# Side-chain replacements in a minibinder against a DUF2487 protein

The target was a DUF2487 family protein from Thermoflavimicrobium, possibly a single domain of it. Its site combined helices and loops, presenting aromatic and aliphatic side chains alongside polar groups and exposed backbone.

Target sequence: MGIMRLMDMNTTEWQQFAPYIDTLCIPISSFSLQEKQLNRLQAQRVEQITKRFEKKLMGRVLLLPPISYVGKDSSVFLSYLNEVMTDLSQLSFHYLILVIDGQYKYIEEVDLTHLSFMDSVVHMVPTIEAELDEAAKEEMIDQEIMKLYNKTLKIWQTNI

Starting binder, 64 residues in three helices: MSLEERREKVIKMAKEIFRKIKKGELSDKERKRAYKKLTKEAYEAFGKSFMEVAFSVLLEVIAE

Here is the predicted structure of the unmutated complex.
Amino acid sequence: MGIMRLMDMNTTEWQQFAPYIDTLCIPISSFSLQEKQLNRLQAQRVEQITKRFEKKLMGRVLLLPPISYVGKDSSVFLSYLNEVMTDLSQLSFHYLILVIDGQYKYIEEVDLTHLSFMDSVVHMVPTIEAELDEAAKEEMIDQEIMKLYNKTLKIWQTNI
Amino acid sequence: MSLEERREKVIKMAKEIFRKIKKGELSDKERKRAYKKLTKEAYEAFGKSFMEVAFSVLLEVIAE
């Protein structure tokens, strides 16, 4: 199977496919355990979107494990993300795709222009209302996957 | 040229590009340029299925 996910590949698969992978996908999502309640619905949706998105782009996109931050200091998280992305930009990846839980609005304004990626996508995933029936929720997820796919296809075709 | 001829040309182009990458013959800049051209032409020839076609070709080259 041609799935390129950091946590699922073995060393032999990586050696075979790494020269062909030029695009990183980083999910950014959050969870809460406040009052010992399991609050992770948007994180699960970001995961569903990114895994299904990567499957559509077999062999060219590496899906990284999600990055999350449950603290309240946005400057701390932005600095951490910047350090991560700076390090990764030095590794022969041309494109960066951020798929972000829409609750992290301050990340949408992250400055990527100092990084060596050729182009990037910053995709904010809107909150999917819990009250919707399952068919409606699934349709919204499919729409997000197709938006992300089309944005990626565009940067792959139009940038020098 | 016919659609079938265009598709055959894209498959040949993909094989050539992937073989050069396998052999380490493309610089980072050359790979970027080759991928941009391949992506455009493969999409024009195969539409939304182009990634499945490209991956199938890649698997063939890796197995060589």

All structures and binding effects described here were computed, and none was measured. In each round, binder replacements were made in the parent sequence, meaning the best design up to that point, and judged against it.

## Round 1: K22M+F55L

Binder K22, in helix 1, grazed target Y20, while F55, in helix 3, lay against target G2, M4, F17, M58 and G59. The modelled interface deteriorated sharply. No reliable binding arrangement emerged, and this pair alone could not show which replacement was responsible.

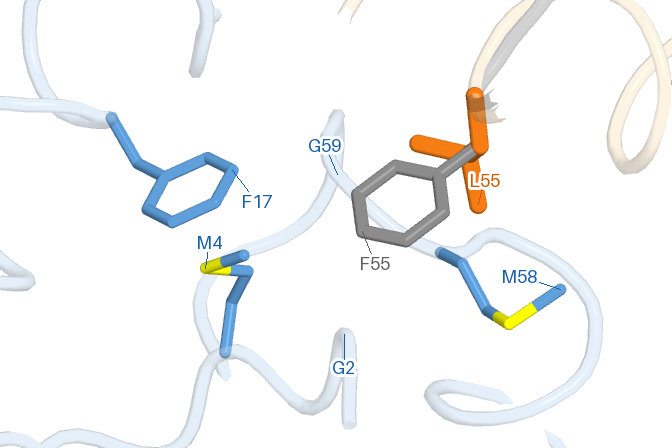
F55L on the parent's pose near target G2, M4, F17, M58 and G59, with the old side chain gray, the new one orange and target residues blue. Only one of the repeated predictions is pictured each time, with dashes for its possible hydrogen bonds; the description keeps to bonds found in a majority of the models.

## Round 2: F55L

F55L was next tested alone, at the same largely nonpolar patch around target F17 and M58. Computed binding again fell steeply, and the binder could not be placed with confidence. Leucine probably lacked the broad, flat surface needed to cover this patch. Its effect was sufficient to account for round 1.

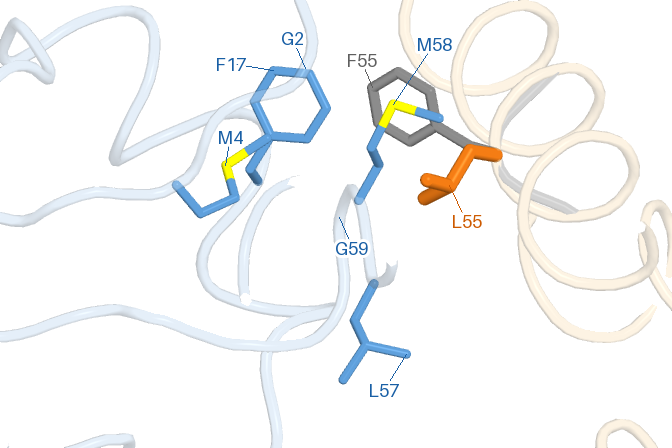
F55L on the parent's pose near target M4, F17, L57 and M58.

## Round 3: T39S+E52Q

Binder T39, in helix 2, hydrogen-bonded to target R60 and rested against Q157; binder E52, in helix 3, touched target M58. The pair was predicted to destabilize the complex severely, leaving no dependable pose. Loss of the threonine methyl group or the glutamate charge could have contributed.

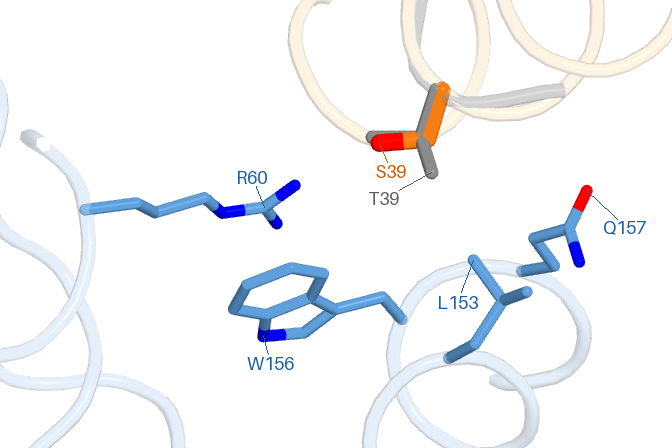
T39S on the parent's pose near target R60, W156 and Q157.

## Round 4: Y35L+L58Q

Binder Y35 hydrogen-bonded to the backbone of target Y20 and contacted Y20, D22 and R60. Binder L58 leaned on target F17 and Y20. Computed binding dropped drastically, with the binder's position unresolved. Both replacements plausibly weakened the grip around target Y20, one removing a ring and hydroxyl, the other placing an amide against aromatic surface.

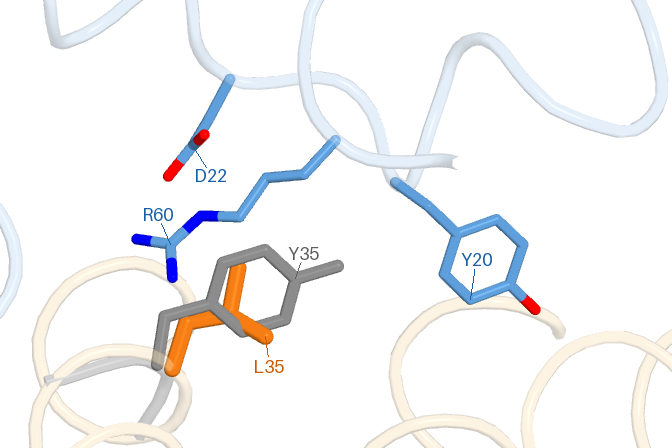
Y35L on the parent's pose near target Y20, D22 and R60.

## Round 5: Y43F+K48E

Binder Y43, in helix 2, contacted target L153, and K48, in the following loop, brushed target M146 and Y149. The modelled interface improved, and this variant became the parent sequence. F43 retained the L153 contact, while E48 only skimmed Y149. A less polar ring might have suited the leucine, but the nearly unchanged contacts did not explain the gain or assign it to either replacement.

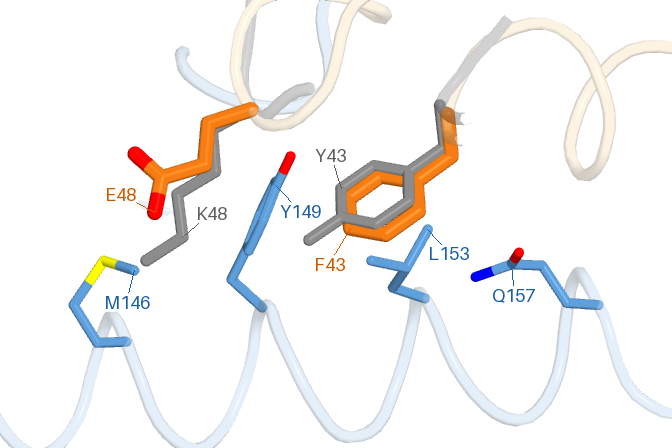
Y43F+K48E with target M146, Y149, L153 and Q157.

## Round 6: F50L+E52K

In helix 3, binder F50 lay against target L153, and E52 now made only marginal contact with target M58. The replacements were predicted to be strongly destabilizing, and no credible pose was found. The smaller hydrophobe or the charge reversal might have been responsible; both variants that altered E52 had lost their pose, but neither isolated it.

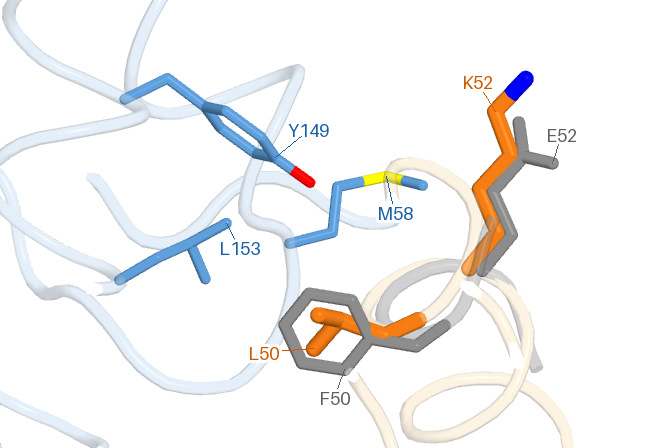
F50L+E52K with target M58, Y149 and L153.

## Round 7: R6E+F46Y

Neither binder R6, in helix 1, nor F46, in helix 2, touched the target consistently. Computed binding was essentially unchanged, and the parent sequence was retained. E6 and Y46 also stayed clear of the interface, which probably explained the tolerance.

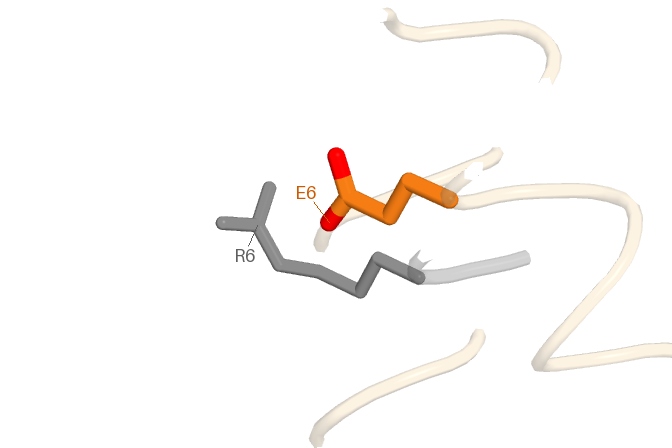
R6E, with no target residue near enough to draw.

## Round 8: Y35I+K40Y

Binder Y35 held its backbone hydrogen bond and contacts around target Y20, whereas K40 scarcely reached target Q157. The modelled interface deteriorated. I35 lost Y20 and only grazed D22 and R60, while Y40 met target I160. Binder F43 shifted from target L153 to Q157, and binder T39 lost Q157. The new contacts apparently did not offset these losses.

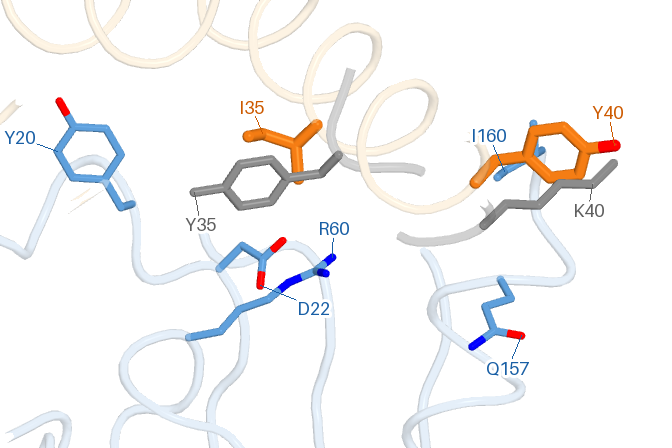
Y35I+K40Y with target Y20, D22, R60, Q157 and I160.

## Round 9: D28N+F50A

Binder D28, early in helix 2, lightly touched target S92 and H94 in the parent sequence, and F50 contacted target L153. Computed binding went down. N28 formed a backbone hydrogen bond with H94, but A50 made no lasting target contact, so lost hydrophobic packing was a plausible cause. Because a pose survived even with alanine, the smaller side chain at position 50 seemed an incomplete explanation for round 6.

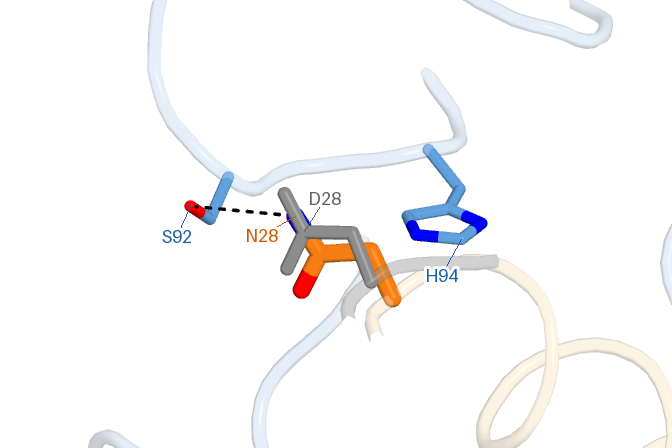
D28N with target S92 and H94.

## Round 10: K32Y

Binder K32, in helix 2, lay along target H94 and M118. Its replacement was predicted to stabilize the complex substantially, and K32Y joined Y43F+K48E in the parent sequence. Y32 kept both contacts and added target Y95. Binder D28 gained a backbone hydrogen bond with H94, and binder K36 gained hydrogen bonds to Y95 and the backbone of target I155. The rigid ring probably fitted this aromatic and methionine surface better than a flexible lysine, helping to seat its neighbors.

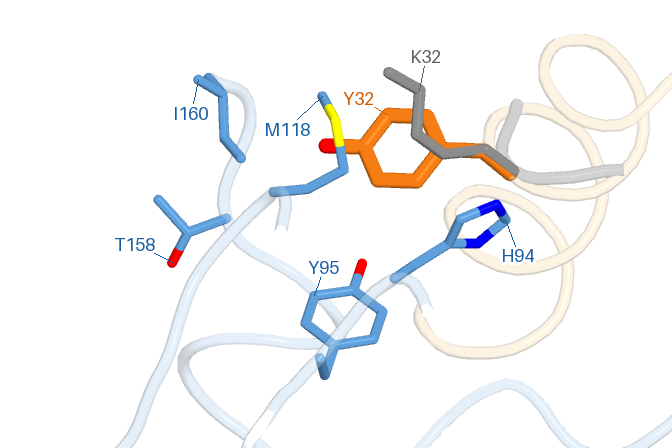
K32Y with target H94, Y95, M118, T158 and I160.

## Round 11: F18V

Binder F18, in helix 1, packed against target Y20 and shared a backbone hydrogen bond with it. Computed binding fell sharply, and no trustworthy pose remained. Valine, short and less favorable in helices, probably could neither cover the tyrosine nor preserve the local geometry.

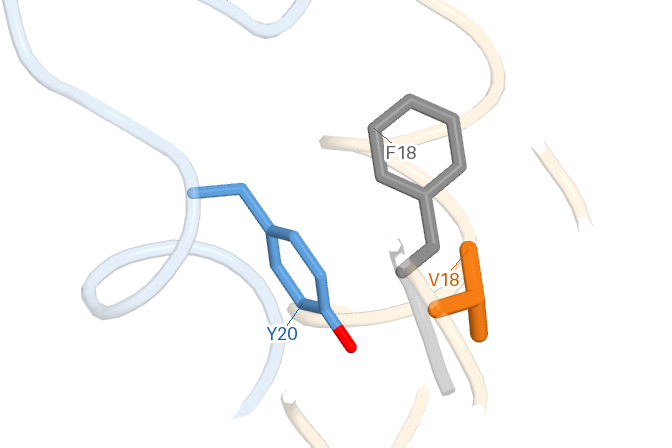
F18V on the parent's pose near target Y20.

## Round 12: I11K

Binder I11, in helix 1, had no persistent target contact. The modelled interface held steady, and the replacement was not carried forward. K11 likewise stayed away from the target, so its charge presumably mattered little there.

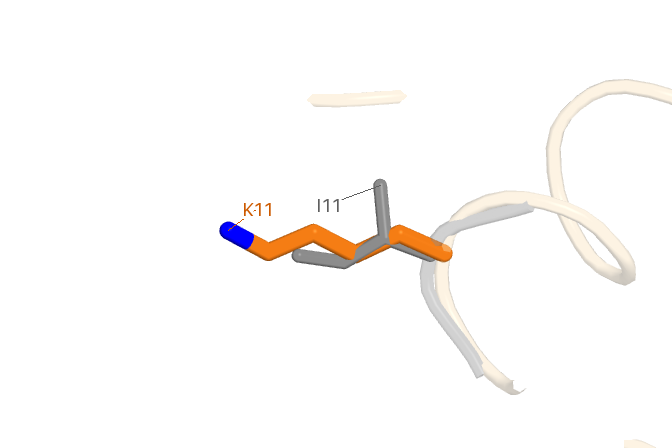
I11K, with no target residue within drawing range.

## Round 13: F43L

Binder F43 rested on target L153. Leucine was predicted to leave the complex about as stable as before, so F43 was kept. L43 contacted both L153 and Q157, while binder T39 lost its Q157 contact. Nonpolar bulk, with or without a ring, appeared sufficient here.

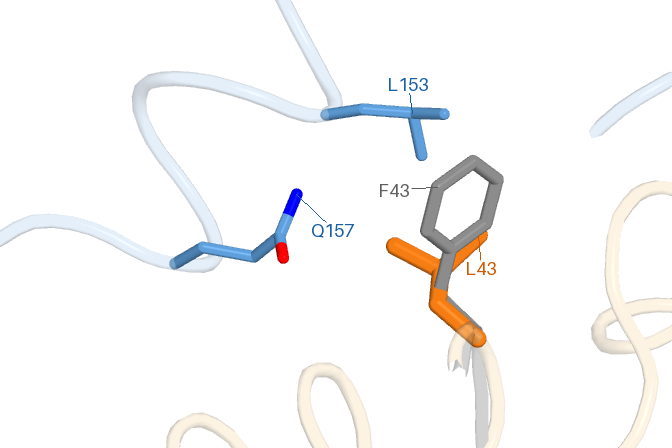
F43L with target L153 and Q157.

## Round 14: K36I+V61M

Binder K36 hydrogen-bonded to target Y95 and the backbone of I155, W156 and T158, and lay along Q157 through N159. Binder V61 just reached target Y20. The modelled interface deteriorated greatly. I36 touched target W156, Q157 and I160 without hydrogen bonding, and M61 had no regular contact. Binder F18, K22 and Y35 also lost interactions with target Y20. Removal of the lysine's amino group was a likely contributor, although it was not isolated.

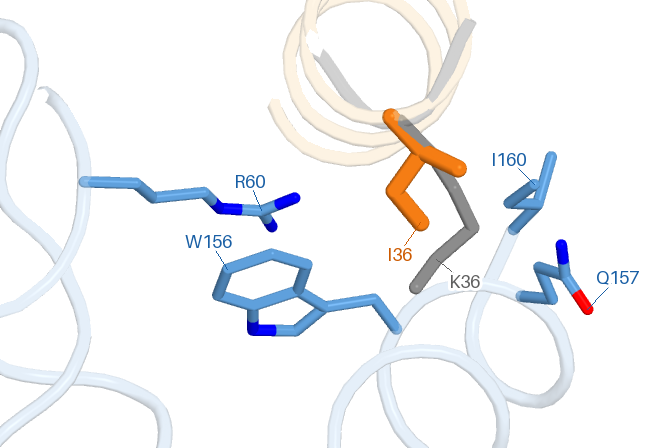
K36I, with the parent laid onto the new pose, near target R60, W156, Q157 and I160.

## Round 15: Y32H+K36E

Binder Y32 contacted target H94, Y95 and M118, beside the hydrogen-bond network of K36. Computed binding went down markedly. H32 preserved those contacts and added a hydrogen bond to Y95, but E36 touched only target N159. Binder D28 traded target H94 for S92, and binder E48 gained a backbone hydrogen bond with target Y149. Glutamate cannot ordinarily donate hydrogen bonds to backbone carbonyls, making K36E the likelier cause, though Y32H could have contributed.

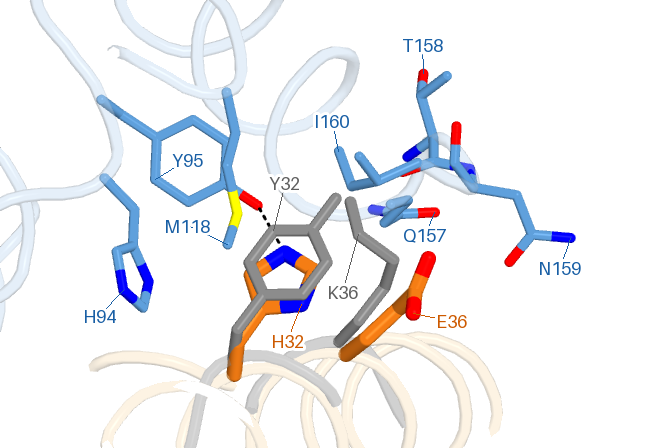
Y32H+K36E with target H94, Y95, M118 and Q157 through I160.

## Round 16: F18K+T39N

Binder F18 lay on target Y20, while T39 hydrogen-bonded to target R60 and contacted W156 and Q157. Severe destabilization was predicted, with no well-defined pose. Given round 11, losing the F18 ring might have sufficed, leaving the effect of T39N uncertain.

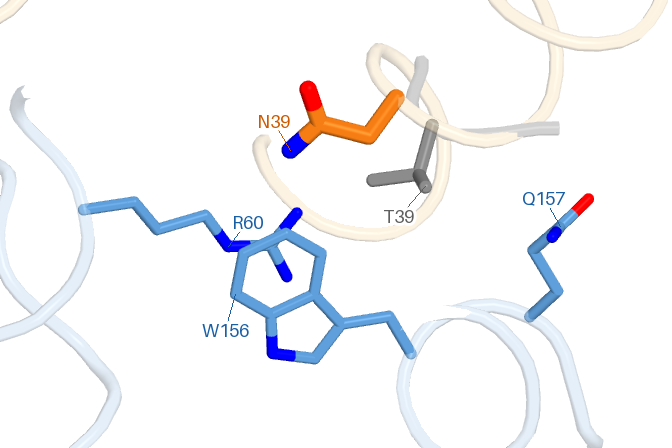
T39N on the parent's pose near target R60, W156 and Q157.

## Round 17: F43E+L58E

Binder F43 contacted target L153, and binder L58 contacted target F17 and Y20. The modelled interface deteriorated severely. E43 now hydrogen-bonded to target Y20, and E58 grazed target K56 and L57, suggesting a displaced binder. Binder K22, Y32 and K36 lost interactions with target Y20, Y95 and Q157, respectively. Burying carboxylates against nonpolar surface was probably too costly.

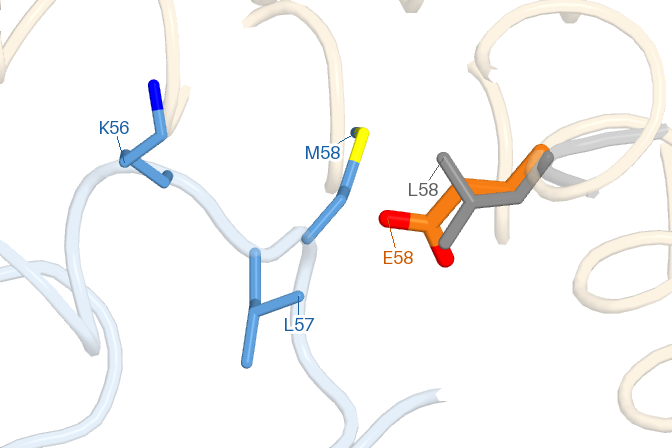
L58E, with the parent laid onto the new pose, near target K56, L57 and M58.

## Final design and interface preferences

The best design came from round 10 and carried K32Y+Y43F+K48E. Its interface was confidently modelled, with computed binding far above that of the starting binder.

Final sequence: MSLEERREKVIKMAKEIFRKIKKGELSDKERYRAYKKLTKEAFEAFGESFMEVAFSVLLEVIAE

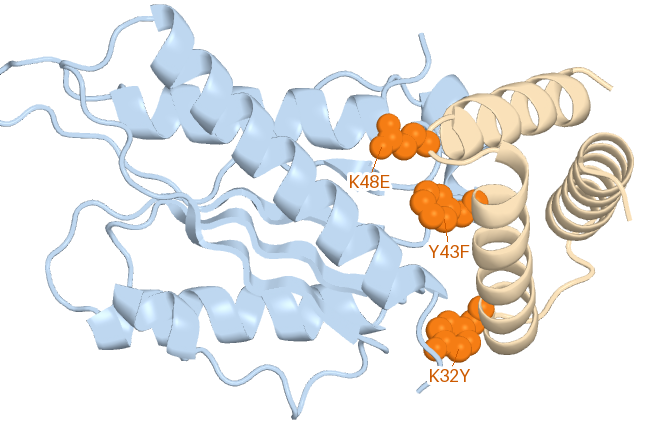
The final complex, with the target pale blue, the binder pale orange and side chains differing from the start as orange spheres.

The predictions favored aromatic side chains at three individually tested binder positions: F18 against target Y20, Y32 against target H94, Y95 and M118, and F55 over the patch around target F17 and M58. Nonpolar binder residues extended this surface, with L58, L59 and I62 on target F17, M51 on target L57 and W156, and F50 and either phenylalanine or leucine at position 43 on target L153.

The favored polar contacts joined binder Y35 to the target Y20 backbone, binder T39 to target R60, and binder K36 to target Y95 and the backbone near W156, although evidence for these came from paired replacements. Binder positions 6, 11 and 46 tolerated the changes tried. Overall, the predictions argued against shrinking the rings at positions 18 and 55 and, less conclusively, against removing the hydrogen-bond donors at 35 and 36, altering T39 or E52, or placing charge at 43 and 58.